Substitutions in an antibody Fv against a Rieske domain protein

The target was a Rieske domain-containing protein from Acetobacteraceae. Its site consisted mostly of loops, with short stretches of helix and strand, and mixed charged, polar and nonpolar side chains.

Target sequence: MAGISDGRENAVRLCDVAAVRERPQRVVTQGRALVVWATQDGRVCVFDDRCPHGNARLSTGYVQYDRLVCPLHMWTFGLRGDVDAPGGRIEAANPMPRPYDAWVDGDDIWASVRPAMEKSAR

Starting Fv: VH: EVQLVQSGAEVKKPGSSVKVSCKASGYTFDDYLISWVRQAPGQGLEWMGVIDPEVGFPNYAQKFQGRVTITADESTSTAYMELSSLRSEDTAVYYCARGLTRGGNHLGYWGQGTLVTVSS VL: NFMLTQPHSVSESPGKTVTISCTRSSGSISLGYVQWYQQRPGSAPTTVIYEDNKRPSGVPDRFSGSIDSSSNSASLTISGLKTEDEADYYCQSVDIKEASYVFGGGTKLTVL

A model of the two together, with the target as the first chain:
Amino acid sequence: MAGISDGRENAVRLCDVAAVRERPQRVVTQGRALVVWATQDGRVCVFDDRCPHGNARLSTGYVQYDRLVCPLHMWTFGLRGDVDAPGGRIEAANPMPRPYDAWVDGDDIWASVRPAMEKSAR
Amino acid sequence: EVQLVQSGAEVKKPGSSVKVSCKASGYTFDDYLISWVRQAPGQGLEWMGVIDPEVGFPNYAQKFQGRVTITADESTSTAYMELSSLRSEDTAVYYCARGLTRGGNHLGYWGQGTLVTVSS
Amino acid sequence: NFMLTQPHSVSESPGKTVTISCTRSSGSISLGYVQWYQQRPGSAPTTVIYEDNKRPSGVPDRFSGSIDSSSNSASLTISGLKTEDEADYYCQSVDIKEASYVFGGGTKLTVL
Repeated sequence: MAGISDGRENAVRLCDVAAVRERPQRVVTQGRALVVWATQDGRVCVFDDRCPHGNARLSTGYVQYDRLVCPLHMWTFGLRGDVDAPGGRIEAANPMPRPYDAWVDGDDIWASVRPAMEKSAR
Repeated sequence: EVQLVQSGAEVKKPGSSVKVSCKASGYTFDDYLISWVRQAPGQGLEWMGVIDPEVGFPNYAQKFQGRVTITADESTSTAYMELSSLRSEDTAVYYCARGLTRGGNHLGYWGQGTLVTVSS
Repeated sequence: NFMLTQPHSVSESPGKTVTISCTRSSGSISLGYVQWYQQRPGSAPTTVIYEDNKRPSGVPDRFSGSIDSSSNSASLTISGLKTEDEADYYCQSVDIKEASYVFGGGTKLTVL
């Protein structure tokens, strides 16, 4: 079973489970910057490493219970990308985070990451 | 070694502005948030705001919203705090501070402080 | 915003143990990590505890931090008191809902 991952298109290894247990990790792969984080009970999640509020890197955040905390404006994010914003108003410069399909295999965290399209030079 | 070195003491008149600098060294400047905290003589610590130097985006304490501007210059690894419309109660030591680790809302490395005295 | 309330002063003899409390006025103390800072007169603060109970490198293990949910408080405990421990101590947390850092009022520790 673990030797066949053909059902998970674009599978890439991101980082060690141990590193994510300590704090959120930034991983640049397939032309994308990702944040890899885990809840305190060990469930892993992968987002684009960008806070929808102000483009800050979510990888500068920390985990409290089952939520990722952006330390700049203290927006918090659940495993499904659900946001809790201070004051209740949401003005976002970027789309809300959507979780990548991610899993643990041994000591490694993997995700399905489609390569980013190369942008035209301007 | 991580160091935060602040600009020197200033004496200001009411109604003027002050801009304090905080030069960082010994680490990758863009990777850590910088907070500003002040302390009036004989008083406790008061948080003023924080900035992410990579994106230049600040968060200000409500008390200072509209009077404080926090900025960062990546090319010189320097953060700035400007406080306008100064009053005598703004007399304080102003500190910049960086987190102990890349993530979190803790203040692990502190500048030496900058005394700003506001008097007529 | 919530408040973090500390005793104004505490004192204890060298070699003894002191505990400084930090009580959160509303919402659970567990909703934000608690830090402790030491400040000697004329100096910038230094961190002695972060994320409730972690010690930065170089901080001796006689400093410890704890959380008590039943009293809605954090505590800094200093065992084997030394005269150089005489300082002001501040707790700090974050108010996630107000997107702000919150400091306690500070505690003056006297070692007599």

All structures and binding effects described here were predicted, and experiments might show otherwise. Numbering runs sequentially along each chain; binder residues carry the prefix VH or VL, and unprefixed residues belong to the target. Each mutant was compared with the parent, the best design up to that point.

The first mutant combined VH Gly104→Thr with VL Ala99→Leu. The glycine grazed Thr60, Gly61, Tyr62 and Pro71, while the alanine rested against Met74 and Pro86. The pair was expected to hurt binding severely, and no reliable complex emerged. Both substitutions added bulk, so crowding was plausible at either position.

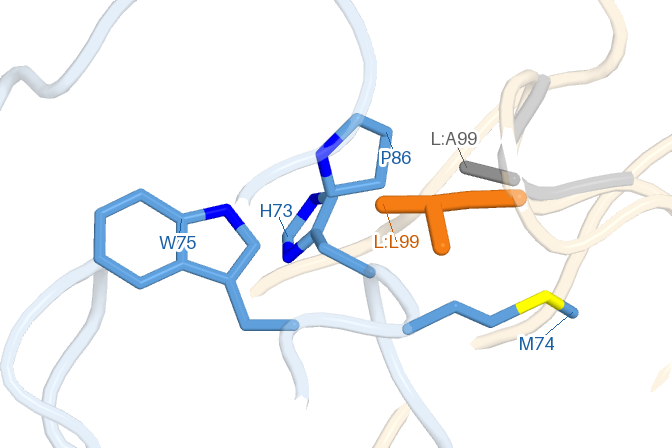
VL Ala99→Leu is overlaid on the parent's pose, with the old side chain gray, the new one orange, and target His73, Met74, Trp75 and Pro86 blue. Each close-up shows one of several predicted models, with close polar atoms joined by dashes; the text counts only contacts that most of the models share.

Next came VH Asn105→Asp, VL Tyr33→Asp and VL Val94→Leu. The asparagine hydrogen-bonded to Tyr62 and the Pro71 backbone, the tyrosine lay against Tyr62, and the valine touched Met74. Together these were expected to hurt badly, leaving the binding geometry uncertain. An aspartate side chain cannot donate hydrogen bonds as asparagine does, which may have contributed.

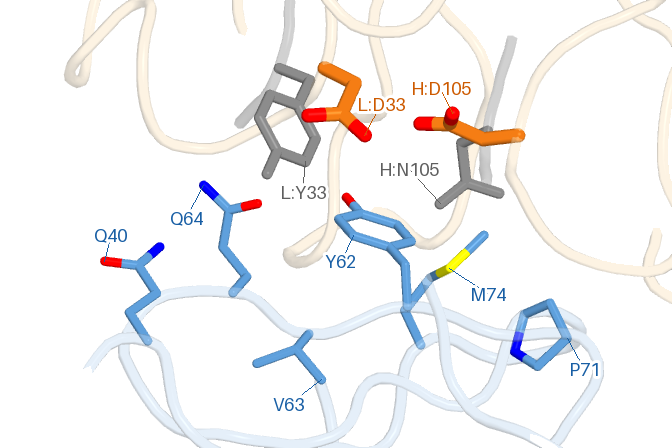
VH Asn105→Asp and VL Tyr33→Asp are shown near target Tyr62, Gln64 and Pro71.

VH Leu33→Phe, VH Asn59→Phe and VL Tyr101→Arg were tried together. The leucine contacted Pro71 and the tyrosine Met74, while the asparagine lay against Leu72 and His73, hydrogen-bonding to the Leu72 backbone. This mutant was expected to hurt greatly and could not be placed with confidence. Phenylalanine could not have kept that hydrogen bond, and arginine may have suited the nonpolar methionine poorly.

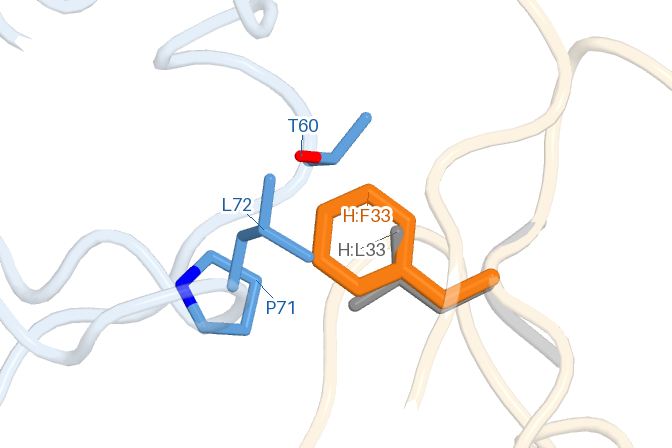
VH Leu33→Phe is overlaid on the parent's pose beside target Thr60, Pro71 and Leu72.

Another mutant paired VH Asn59→Phe with VL Ala99→Val, altering the asparagine at Leu72 and His73 and the alanine at Met74 and Pro86. It too was expected to hurt severely, with no dependable structure. The lost backbone bond was again a candidate cause, as was valine's branched bulk.

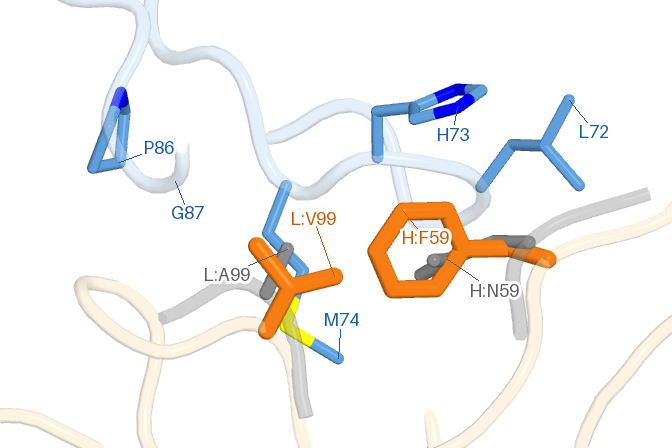
VL Ala99→Val and VH Asn59→Phe appear with target Leu72, His73, Met74 and Pro86.

VL Tyr33→Trp, VL Ile96→Trp and VL Tyr101→Trp replaced one residue touching Tyr62 and two touching Met74, respectively. Predicted binding was essentially unchanged, and the parent was kept. VL Trp33 still met Tyr62. VL Trp96 hydrogen-bonded to Tyr62 and spread across Gln64, Val69, Met74 and Thr76, but VL Trp101 scarcely reached Met74. Gains and losses may have cancelled.

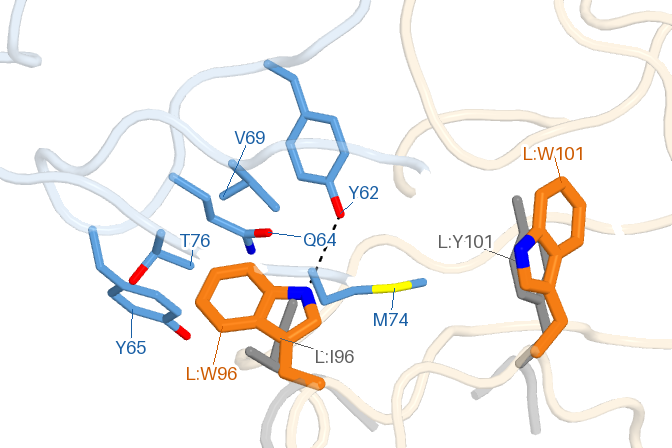
VL Ile96→Trp and VL Tyr101→Trp are shown with target Tyr62, Gln64, Val69, Met74 and Thr76.

VH Arg102→Asp was combined with VL Ile96→Val and VL Ala99→Leu. The arginine hydrogen-bonded to Ser59 near the like charges of Arg26 and Arg57, and both VL residues touched Met74. The set was expected to hurt badly and gave no trustworthy complex. Charge reversal should in principle have relieved repulsion, so suspicion fell on the recurring leucine, although it was not tested alone.

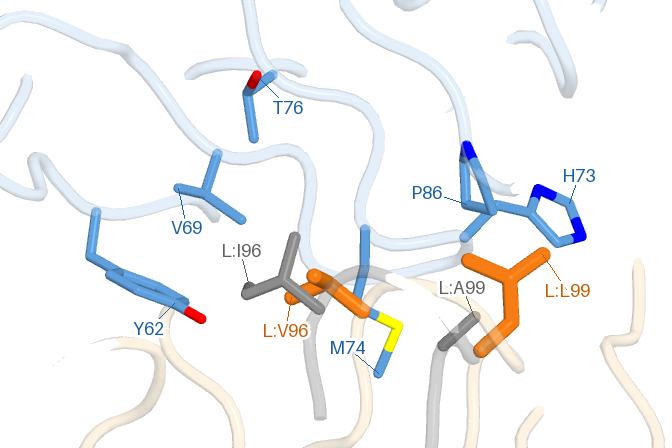
VL Ile96→Val and VL Ala99→Leu appear beside target Val69, His73, Met74 and Pro86.

VH Pro58→Thr and VH Gly103→Ser changed a proline whose backbone hydrogen-bonded to His73 and a glycine that skimmed Thr60 and Gly61. These were expected to help, and the mutant became the parent. Threonine kept the backbone bond, and serine added a hydrogen bond to the Gly61 backbone. Elsewhere, VH Asp52 gained a salt bridge to Arg57, VH Leu33 reached Leu72 and VH Thr101 met Arg23, while VH Asn105 lost both hydrogen bonds and its packing against Pro71. The benefit could have come from serine's small hydroxyl group or from this wider resettling.

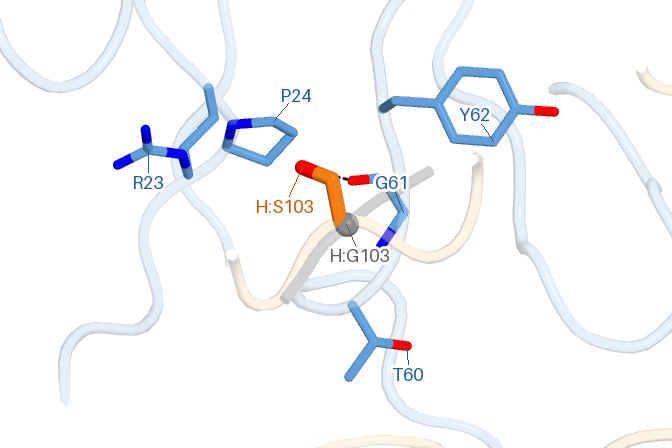
VH Gly103→Ser is shown with target Arg23, Thr60, Gly61 and Tyr62.

The new parent received VH Asp31→Phe, VH Arg102→Lys and VL Ala99→Leu. Here the aspartate only brushed Arg57 and Thr60, the arginine still bonded to Ser59, and the alanine contacted His73 and Met74. The combination was expected to hurt greatly, and its placement was unresolved. Enlarging the alanine and removing a negative charge near Arg57 were both possible causes.

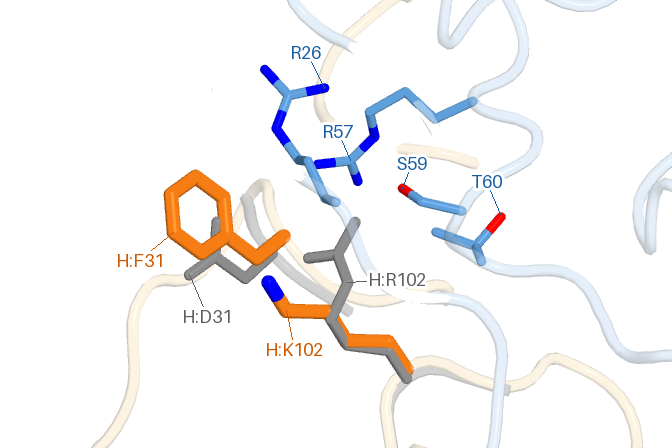
VH Arg102→Lys and VH Asp31→Phe are overlaid on the parent's pose near target Arg26, Arg57, Ser59 and Thr60.

VH Asp52→Glu and VH Thr101→Lys altered a salt-bridge partner of Arg57 and a neighbor of Arg23. They were expected to hurt and were dropped. Lysine still touched Arg23, but glutamate lay against Ala56 and Leu72 without the bridge. VH Asp30 lost its bond to Arg57, VH Glu54 its packing there, and VH Leu33 its contact with Leu72, although VH Asn105 recovered its earlier interactions. One extra methylene may have misplaced the carboxylate despite preserving its charge.

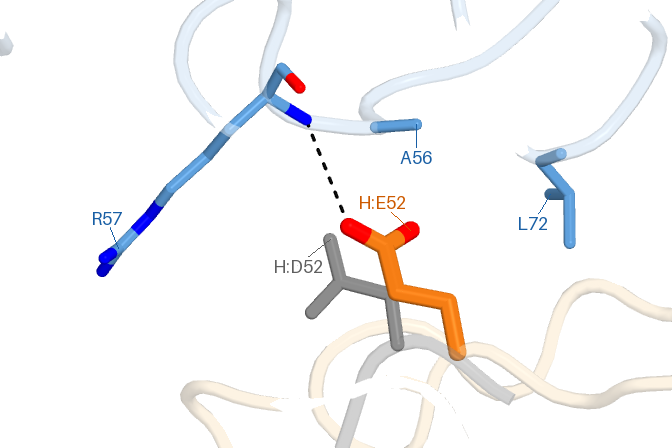
VH Asp52→Glu appears with target Ala56, Arg57 and Leu72.

VH Val55→Ser and VH Arg102→Ser replaced the valine against Asn55 and the arginine bonded to Ser59. They were expected neither to help nor to hurt, so the parent stood. VH Ser55 retained the Asn55 contact, whereas VH Ser102 made only glancing contact with Arg23, Ser59 and Thr60. Relief of charge repulsion perhaps offset the lost hydrogen bond.

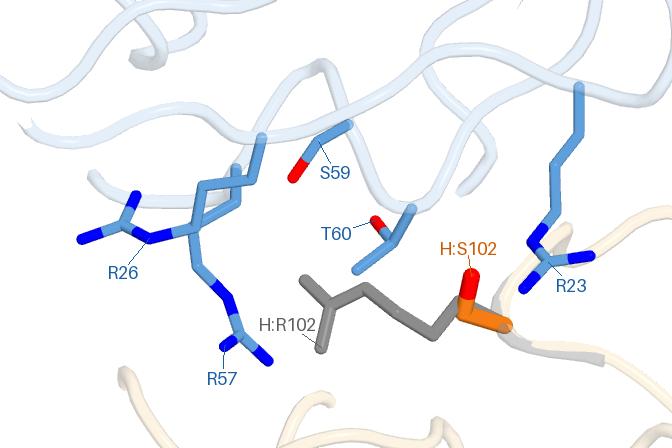
VH Arg102→Ser is shown among target Arg23, Arg26, Arg57, Ser59 and Thr60.

The next mutant carried VH Leu33→Phe, VH Phe57→Val and VH Thr101→Trp. The leucine sat against Thr60, Pro71 and Leu72; the phenylalanine covered Gly54, Ala56, Leu72 and His73; and the threonine met Arg23. These substitutions were expected to hurt severely, and no convincing arrangement was found. Both mutants containing VH Phe33 had fared badly, suggesting, without proving, that a ring did not fit there.

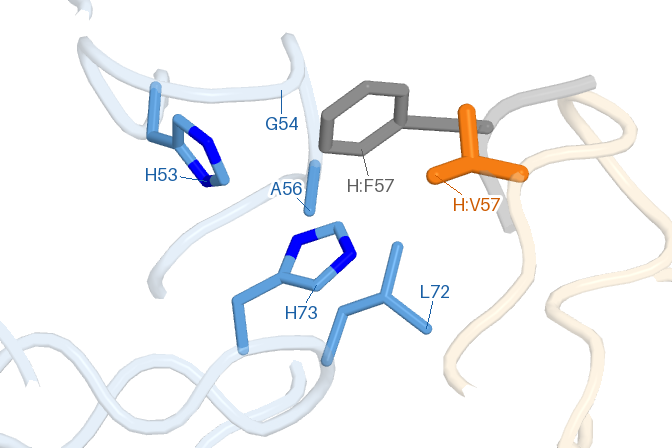
VH Phe57→Val appears with target Gly54, Ala56, Leu72 and His73.

VH Arg102→Lys, VH Asn105→Ile and VL Val94→Tyr changed residues contacting Ser59, Tyr62 and Met74, respectively. The trio was expected to hurt badly. With no reliable structure, contacts could not explain the loss. Since serine had been tolerated in place of the arginine, the branched isoleucine and bulky tyrosine seemed likelier causes than lysine.

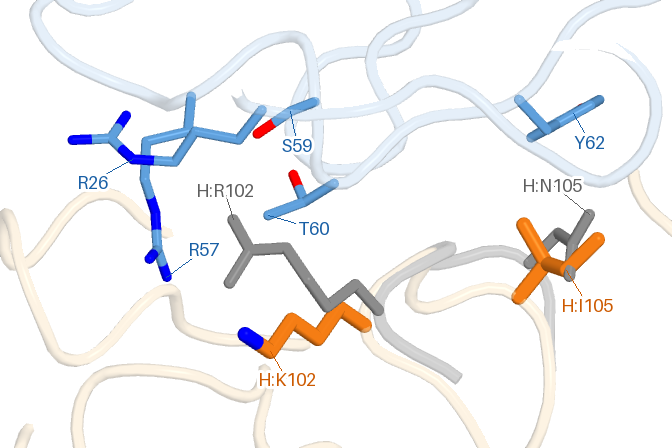
VH Arg102→Lys and VH Asn105→Ile are shown near target Arg26, Arg57, Ser59 and Tyr62.

VH Glu54→Asp, VH Phe57→Ile and VH Thr58→His all lay in CDR-H2. The glutamate formed a salt bridge with Arg57, the phenylalanine covered the patch around Leu72, and the threonine backbone bonded to His73. This set was expected to help and was carried forward. Aspartate kept the bridge, histidine kept the backbone bond, and isoleucine contacted just Gly54 and Leu72. The contacts did not readily explain the gain, though a shorter acid may have sacrificed less flexibility on binding.

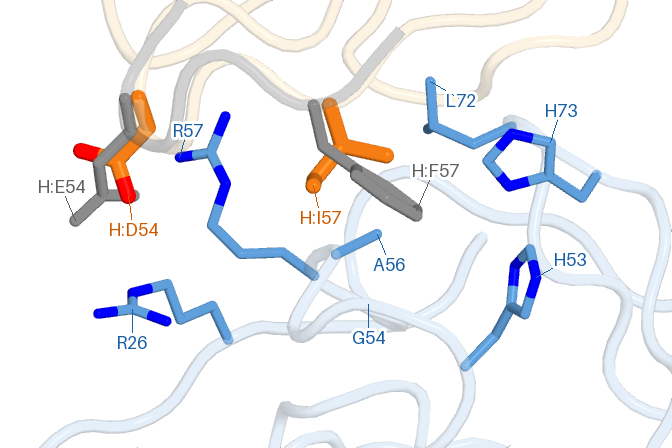
VH Phe57→Ile and VH Glu54→Asp appear with target Gly54, Arg57, Leu72 and His73.

On that parent came VH Asp30→Val, VH Ile57→Glu and VL Tyr33→Asp. The aspartate's backbone bonded to Arg57, and the isoleucine touched Gly54 and Leu72. The tyrosine now lay against Tyr62 and Gln64, hydrogen-bonding to Gln40 and the Val63 backbone. Expected to help, the mutant became the parent. Valine preserved the backbone bond, glutamate lay along Leu72 and His73, and VL Asp33 merely grazed Gln64, to which VL Ser30 lost its bond. Meanwhile VH Asp31 regained a salt bridge with Arg57, and VH Val55 its contact with Asn55. The VH gains may have outweighed the VL losses.

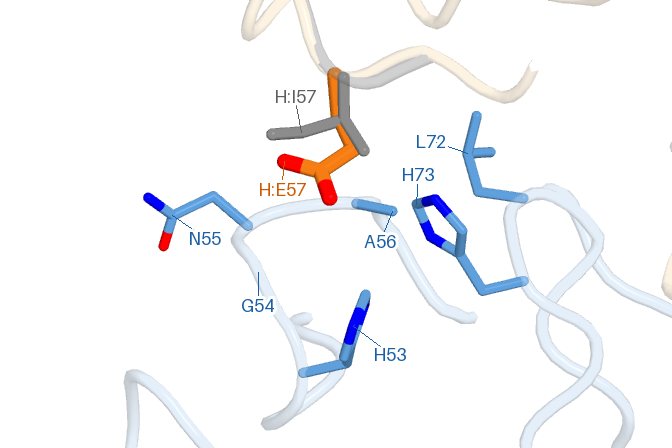
VH Ile57→Glu is shown with target Gly54, Asn55, Leu72 and His73.

VH Val50→Lys and VH Glu57→Ile replaced a valine just within reach of Pro71 and Leu72 and the glutamate along Leu72 and His73. The pair was expected to hurt greatly and was set aside. Lysine bonded to the Pro71 backbone and pressed against Leu72, while isoleucine touched only Gly54. VH Thr101 gained a bond to Arg23 and VH Ser103 a contact with Thr60, but VH Gly104 lost its backbone bond to Thr60, and packing at Asn55 and Val69 disappeared. Because isoleucine had been acceptable earlier, burying lysine's charge beside nonpolar residues was the likelier cause.

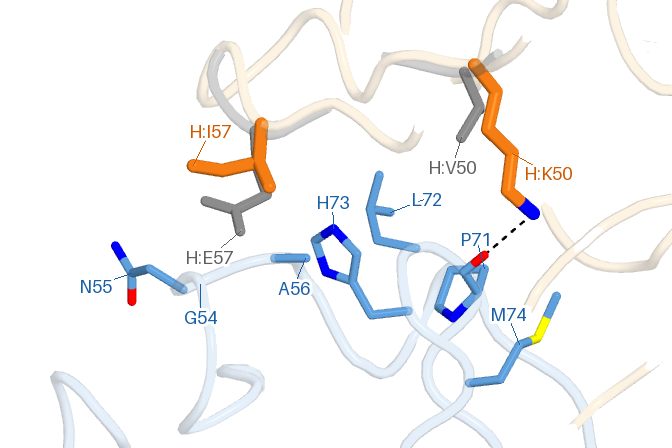
VH Glu57→Ile and VH Val50→Lys appear with target Gly54, Pro71, Leu72 and His73.

The best design overall therefore carried VH Val30, VH Asp54, VH Glu57, VH His58, VH Ser103 and VL Asp33. Relative to the start, these substitutions together were expected to help binding greatly.

Final Fv: VH: EVQLVQSGAEVKKPGSSVKVSCKASGYTFVDYLISWVRQAPGQGLEWMGVIDPDVGEHNYAQKFQGRVTITADESTSTAYMELSSLRSEDTAVYYCARGLTRSGNHLGYWGQGTLVTVSS VL: NFMLTQPHSVSESPGKTVTISCTRSSGSISLGDVQWYQQRPGSAPTTVIYEDNKRPSGVPDRFSGSIDSSSNSASLTISGLKTEDEADYYCQSVDIKEASYVFGGGTKLTVL

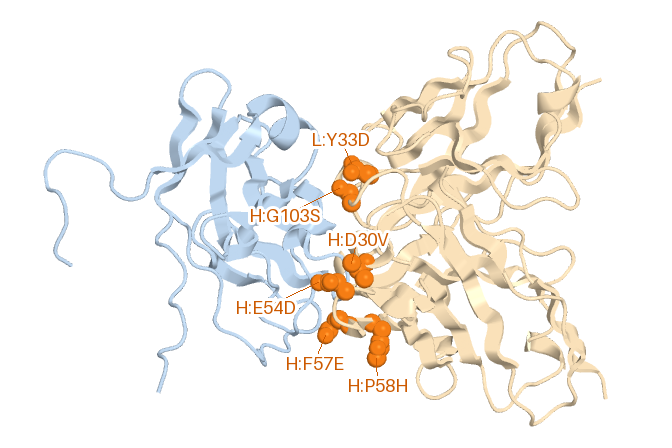
The whole final complex is shown with the target pale blue, the binder pale orange, and side chains that differ from the start as orange spheres.

The predictions favored a binder that surrounded Arg57 with short acids, namely VH Asp31, VH Asp52 and VH Asp54. The loop from Pro71 to His73 was held by aliphatic VH Leu33, hydrogen-bonding VH Asn59 and the side chain of VH Glu57. Small VH Ser103 and VH Gly104 bonded to the backbone at Gly61 and Thr60, while nonpolar VL Val94, VL Ile96 and VL Ala99 gathered around Met74. VH positions 30 and 58, which bonded through their backbones, accepted different side chains, as did VL position 33.

The predictions disfavored mutants with a longer acid at VH 52, lysine at VH 50, phenylalanine at VH 33 or VH 59, replacements for VH Asn105, or more bulk at VL 94 or VL 99. Each of these was tried only alongside other substitutions, so its individual cost remained an inference.